# Fitting a nanobody to a protein adenylyltransferase

This site on a protein adenylyltransferase mixes aromatic and methionine side chains with charged residues. A binder must cover the greasy surface without stranding the nearby polar groups away from water or a partner.

Target sequence: MDALALLRQATPELKKRFGVAKIGLFGSYVRGEERPDSDVDVLVLFREEETFDNYMDCKFYLEDLFGRKVDLVMEGAIKKRLRPYIISEVVYA

Starting nanobody (VHH): QLQLVESGGGLVQAGGSMRLSCAASRNIINYEMGWHRQAPGKQRELVAKIRGTSTDYADSVKGRFTISRDNTKNTVYLQMNSLKVEDTAVYYCAAFNFYRGSGYWGQGTQVTVSS

All structures and binding outcomes here are computed, not measured. Numbering is sequential along each chain rather than by an antibody scheme, and residues belong to the binder unless labelled as the target's.

Initially, binder Glu32, His36, Lys49, Ala94 and Phe96 surround target Phe52, while Trp105 lies against target Met56, Lys59 and Phe60. Each variant is made from, and compared with, the best design so far, called the incumbent.

## 1. Glu32Phe

What does an aromatic ring do at this CDR1 position?

Prediction: The variant ranks far worse. Glu32 rests against target Phe52, but with phenylalanine the binder cannot be placed reliably. The ring may be too bulky for the space.

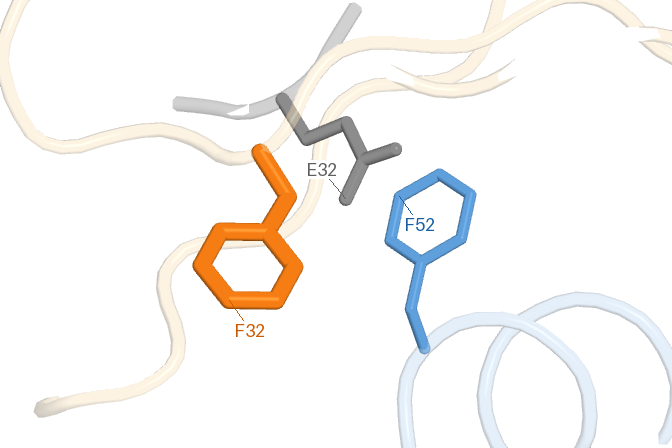
Glu32Phe beside target Phe52, with the old side chain gray, the new one orange and the target blue. Throughout, dashed lines are the polar contacts of just the one model drawn; the discussion ignores those that don't recur across predictions.

## 2. Gly101Lys/Gly103Pro

How does replacing two CDR3 glycines affect binding?

Prediction: The predicted effect is strongly negative. Gly101 sits lightly against the target, and the Gly103 backbone hydrogen-bonds to target Tyr55 and Lys59. No dependable complex emerges afterward, perhaps because lysine crowds the loop or proline restricts its shape.

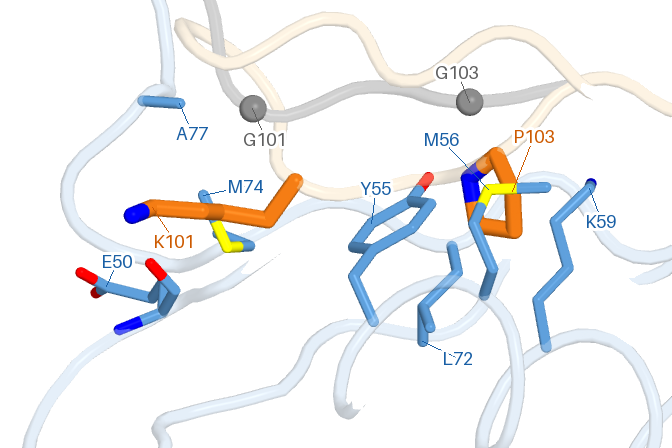
Gly101Lys/Gly103Pro laid onto the earlier pose, near target Tyr55, Lys59 and Met74.

## 3. Arg100Glu/Ser102Thr

What follows from a charge reversal and an added methyl group?

Prediction: The ranking is essentially unchanged, so the incumbent stays. Arg100 lies near the like-charged target Lys79, whereas Glu100 only grazes target Ala77. Either residue at 102 brushes target Tyr55. The apparent repulsion may cost little.

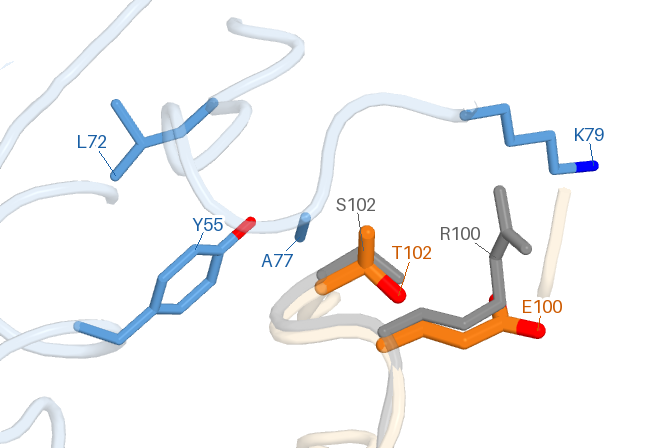
Arg100Glu/Ser102Thr with target Tyr55, Leu72, Ala77 and Lys79.

## 4. Met33Trp/Ala95Met

How do larger side chains fare in CDR1 and CDR3?

Prediction: This pair underperforms badly in silico. Met33 and Ala95 make marginal contact with target Phe52 and Met56, respectively, and the variant has no trustworthy placement. The added bulk might disturb the nanobody's own packing.

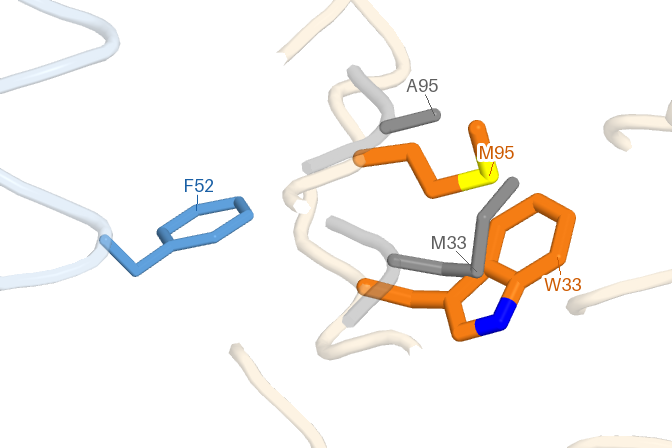
Met33Trp/Ala95Met with target Phe52.

## 5. Phe96Leu/Phe98Tyr/Ser102Thr

What happens when one ring is removed, another gains a hydroxyl, and serine becomes threonine?

Prediction: The variant is predicted to bind far better and becomes the incumbent. Leu96 keeps the old ring's contacts with target Phe52 and Tyr55, giving up target Thr51 and Met74. Phe98 has no steady partner, but Tyr98 meets target Glu50 and hydrogen-bonds to the backbone of target Phe52. Thr102 makes only light contact.

Elsewhere, Gly101 gains a backbone-to-backbone hydrogen bond with target Met74, Leu46 reaches target Phe52, and Ala94 reaches target Met56. The new hydrogen bonds plausibly anchor CDR3, though this comparison credits no single mutation.

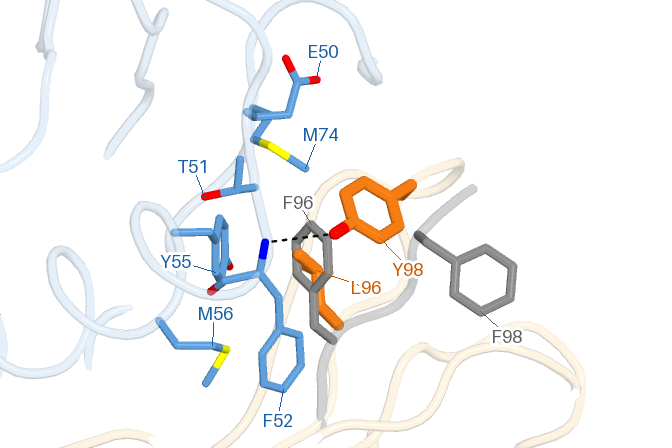
Phe96Leu/Phe98Tyr near target Glu50, Phe52, Tyr55 and Met74.

## 6. Glu32Phe/Gly101Phe

How does the interface respond to two added phenylalanines?

Prediction: The design ranks far worse. The incumbent sets Glu32 against target Phe52 and bonds Gly101 to target Met74, while the variant yields no reliable complex. Glu32Phe is damaging alone in variant 1, so the share due to Gly101Phe is unclear.

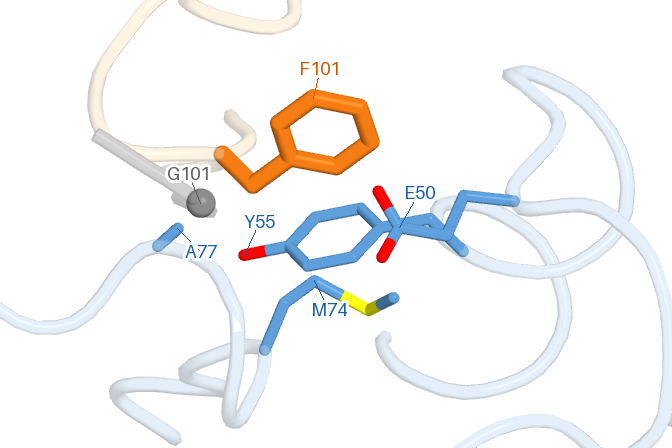
Gly101Phe with target Glu50, Tyr55, Met74 and Ala77.

## 7. Tyr98Val

What is the effect of a short, branched side chain here?

Prediction: The predicted effect is negative. Valine loses tyrosine's contact with target Glu50 and its hydrogen bond to target Phe52. Gly101 also loses its bond to target Met74, and Ala94 its contact with target Phe52, suggesting that Tyr98 helps seat the whole loop.

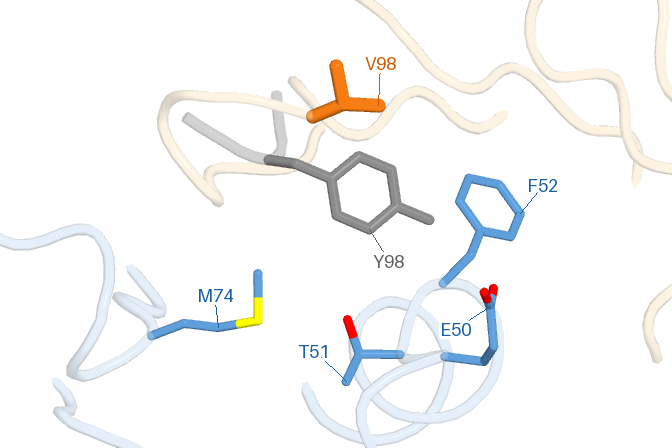
Tyr98Val with target Glu50, Thr51, Phe52 and Met74.

## 8. Tyr104Asn

How does a small amide compare with a ring near the end of CDR3?

Prediction: It outperforms the incumbent in silico and is carried forward. Both residues only skim target Met56 and Lys59, and Leu46 loses its contact with target Phe52. The contacts do not explain the gain.

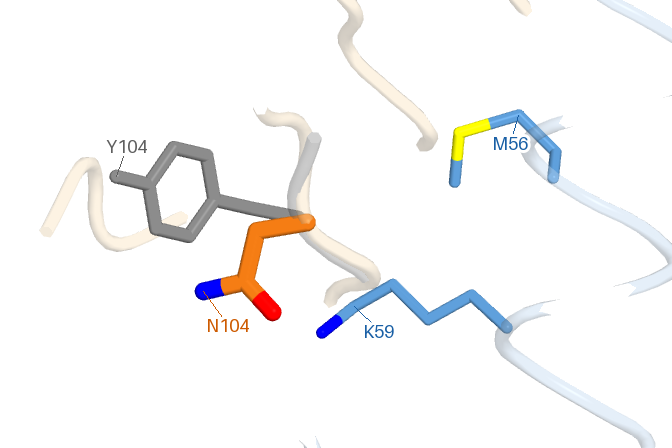
Tyr104Asn with target Met56 and Lys59.

## 9. Tyr99Phe/Gly101Ala/Gly103Leu

Where does a more hydrophobic CDR3 rank?

Prediction: It ranks far worse. In the incumbent, Tyr99 grazes target Ala77, while the Gly101 and Gly103 backbones bond to target Met74 and Tyr55, respectively. The variant's binding geometry is uncertain, possibly because the loop needs glycine's small size or flexibility.

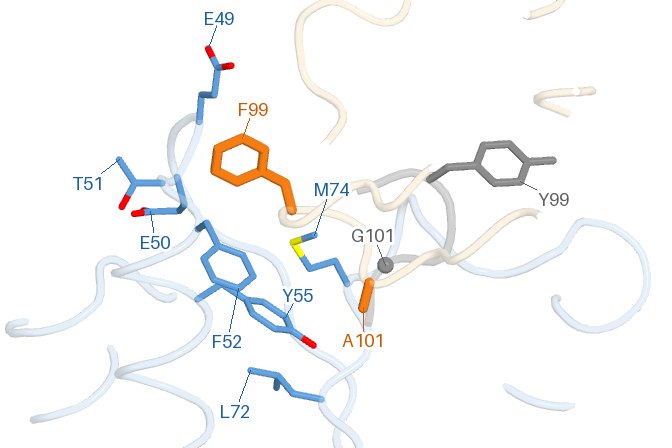
Tyr99Phe/Gly101Ala near target Glu50, Tyr55, Leu72 and Met74.

## 10. Gly101Ala

What does one methyl group do by itself?

Prediction: The variant is predicted to bind far worse. Ala101 retains the backbone bond to target Met74 and adds packing against target Met74 and Ala77, while Leu46 regains target Phe52. However, Tyr98 loses its contact with target Thr51. The methyl may strain or shift the loop, but the contacts alone do not account for so large a drop.

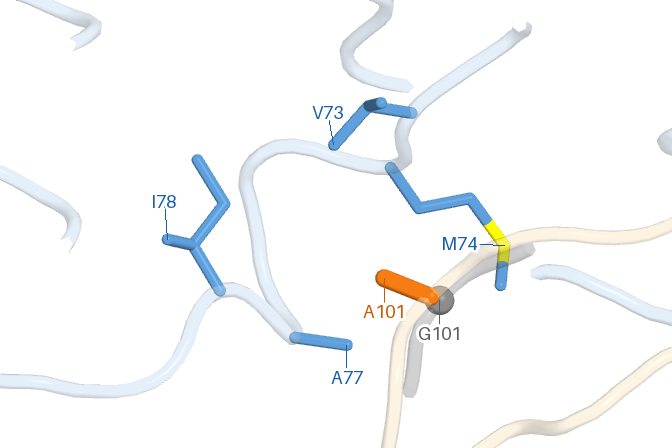
Gly101Ala with target Val73, Met74, Ala77 and Ile78.

## 11. Ala95Ile/Tyr99Val/Asn104Met

How do nonpolar replacements fare at three lightly engaged positions?

Prediction: They underperform heavily in silico. Ala95 brushes target Phe52 and Met56, Tyr99 target Ala77, and Asn104 target Met56 and Lys59. No convincing arrangement is found for the variant. Added bulk at 95, shared with variant 4, is one possible cause.

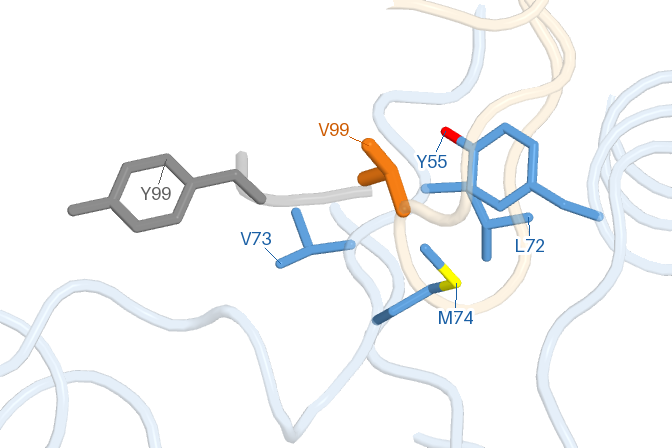
Tyr99Val laid onto the earlier pose, with target Tyr55, Leu72, Val73 and Met74.

## 12. Tyr98Asp/Gly101Asn/Thr102Ser

What do small polar residues bring to the loop?

Prediction: The predicted effect is large and negative. Asp98 loses tyrosine's links to target Thr51 and Phe52. Asn101 trades the backbone bond with target Met74 for packing and a hydrogen bond at target Ala77, and Ser102 gives up threonine's contact with target Val73. Arg100 now meets target Glu50, which apparently does not compensate.

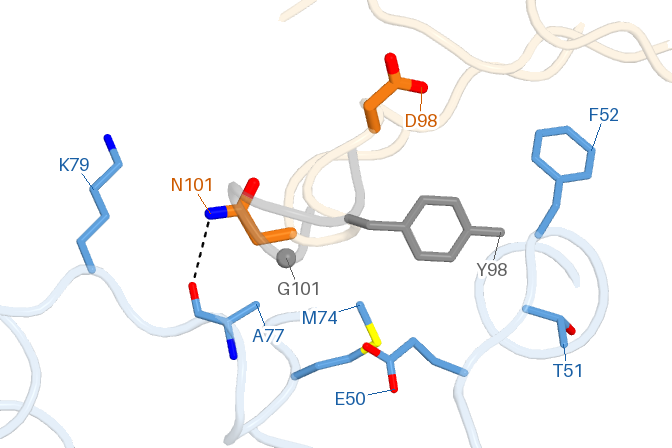
Tyr98Asp/Gly101Asn near target Thr51, Phe52, Met74 and Ala77.

## 13. Tyr98Arg/Tyr99Leu/Asn104Ser

What results from a positive charge near the target's glutamates, alongside two smaller side chains?

Prediction: The combination ranks far worse. Arg98 forms salt bridges with target Glu49 and Glu50 and bonds to the latter's backbone, replacing tyrosine's links to target Thr51 and Phe52. Positions 99 and 104 remain marginal, and Leu46 regains target Phe52. Salt bridges that compete with water may be a poor trade, although the other mutations could contribute.

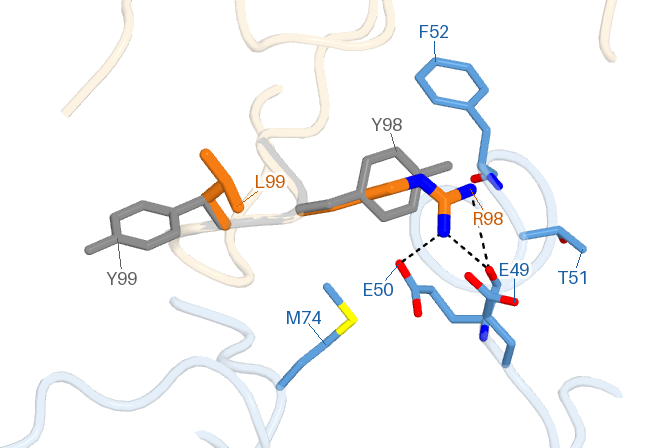
Tyr98Arg/Tyr99Leu near target Glu49, Glu50, Thr51 and Phe52.

## 14. Gly34Phe/Tyr99Trp

How does extra aromatic surface affect the design?

Prediction: Binding is predicted to be far worse. Gly34 just reaches target Phe52 and Tyr99 just reaches target Ala77, but the variant cannot be positioned with confidence. A ring at 34 might fill the space that target Phe52 needs.

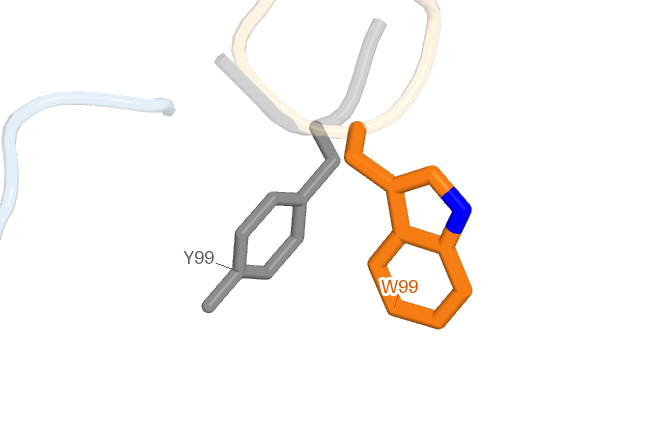
Tyr99Trp laid onto the earlier pose, with no target residue close enough to draw.

## 15. Met33Gln/Ala95Tyr/Leu96Trp

What comes of an amide in CDR1 and two large rings in CDR3?

Prediction: The variant underperforms by a wide margin in silico. Leu96 fits against target Phe52 and Tyr55, whereas Met33 and Ala95 hardly engage the target. With no reliable complex to inspect, crowding at 95 or 96 is only a plausible explanation.

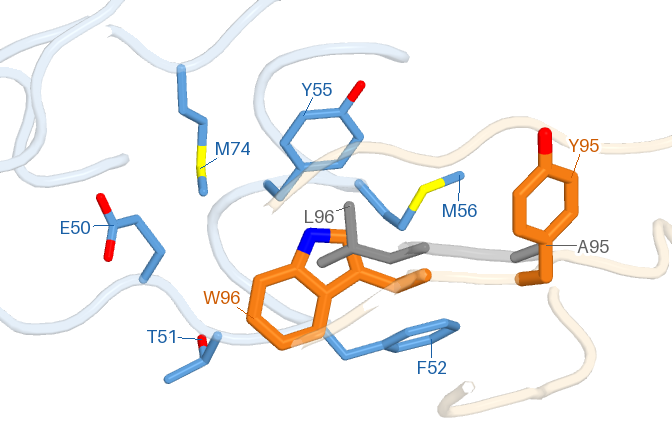
Ala95Tyr/Leu96Trp near target Phe52, Tyr55, Met56 and Met74.

## 16. Ala94Pro/Asn97Ser

What do a proline at the base of CDR3 and a nearby serine do?

Prediction: The variant ranks better and becomes the incumbent. Pro94 keeps alanine's contacts with target Phe52 and Met56, and Ser97 grazes target Met74 where asparagine has no steady partner. His36 shifts from target Phe52 to target Met56. Trp105 gains target Glu63 but loses a hydrogen bond to the backbone of target Met56. Proline may stiffen the loop's base, though neither mutation is tested alone.

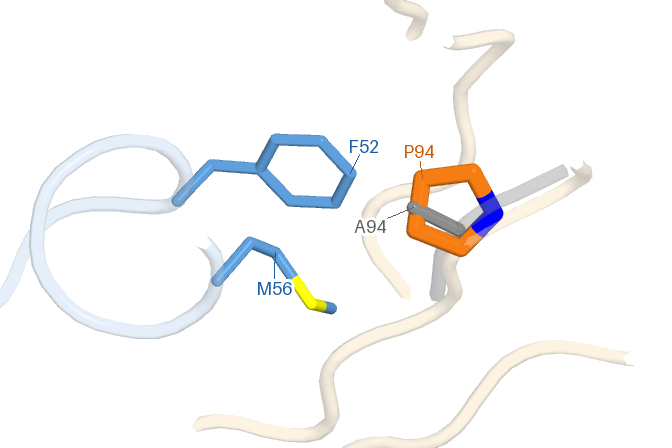
Ala94Pro with target Phe52 and Met56.

## The resulting design

The best design is variant 16, which carries Ala94Pro/Phe96Leu/Asn97Ser/Phe98Tyr/Ser102Thr/Tyr104Asn. It ranks far better than the start, and its interface is predicted with confidence.

Final sequence: QLQLVESGGGLVQAGGSMRLSCAASRNIINYEMGWHRQAPGKQRELVAKIRGTSTDYADSVKGRFTISRDNTKNTVYLQMNSLKVEDTAVYYCPALSYYRGTGNWGQGTQVTVSS

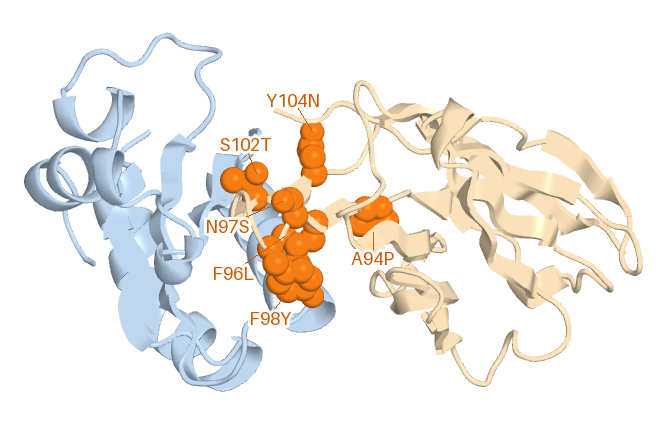
The final complex, with the target pale blue, the binder pale orange and side chains that differ from the start as orange spheres.

## What this target wants

The predictions favor a snug enclosure of target Phe52 by binder Glu32, Lys49, Pro94 and Leu96, with Lys49 also forming a salt bridge to target Asp53. Framework residues His36, Arg44 and Trp105 provide broad or long side chains that cover target Met56 and Phe60.

In CDR3, they favor tyrosine at 98 to reach the backbone of target Phe52, and glycine at 101 to pair with the backbone of target Met74. Thr102 rests against target Val73, and the Gly103 backbone bonds to target Tyr55. At 104, asparagine is preferred to tyrosine.

The predictions disfavor phenylalanine at 32, valine at 98 and even a methyl group at 101. Charge at 98, replacement of Gly103 and bulk at 33, 34 or 95 also look risky, although these appear only in combinations. Preserving the loop's fit and its hydrogen bonds to the target backbone seems to matter more than adding contacts.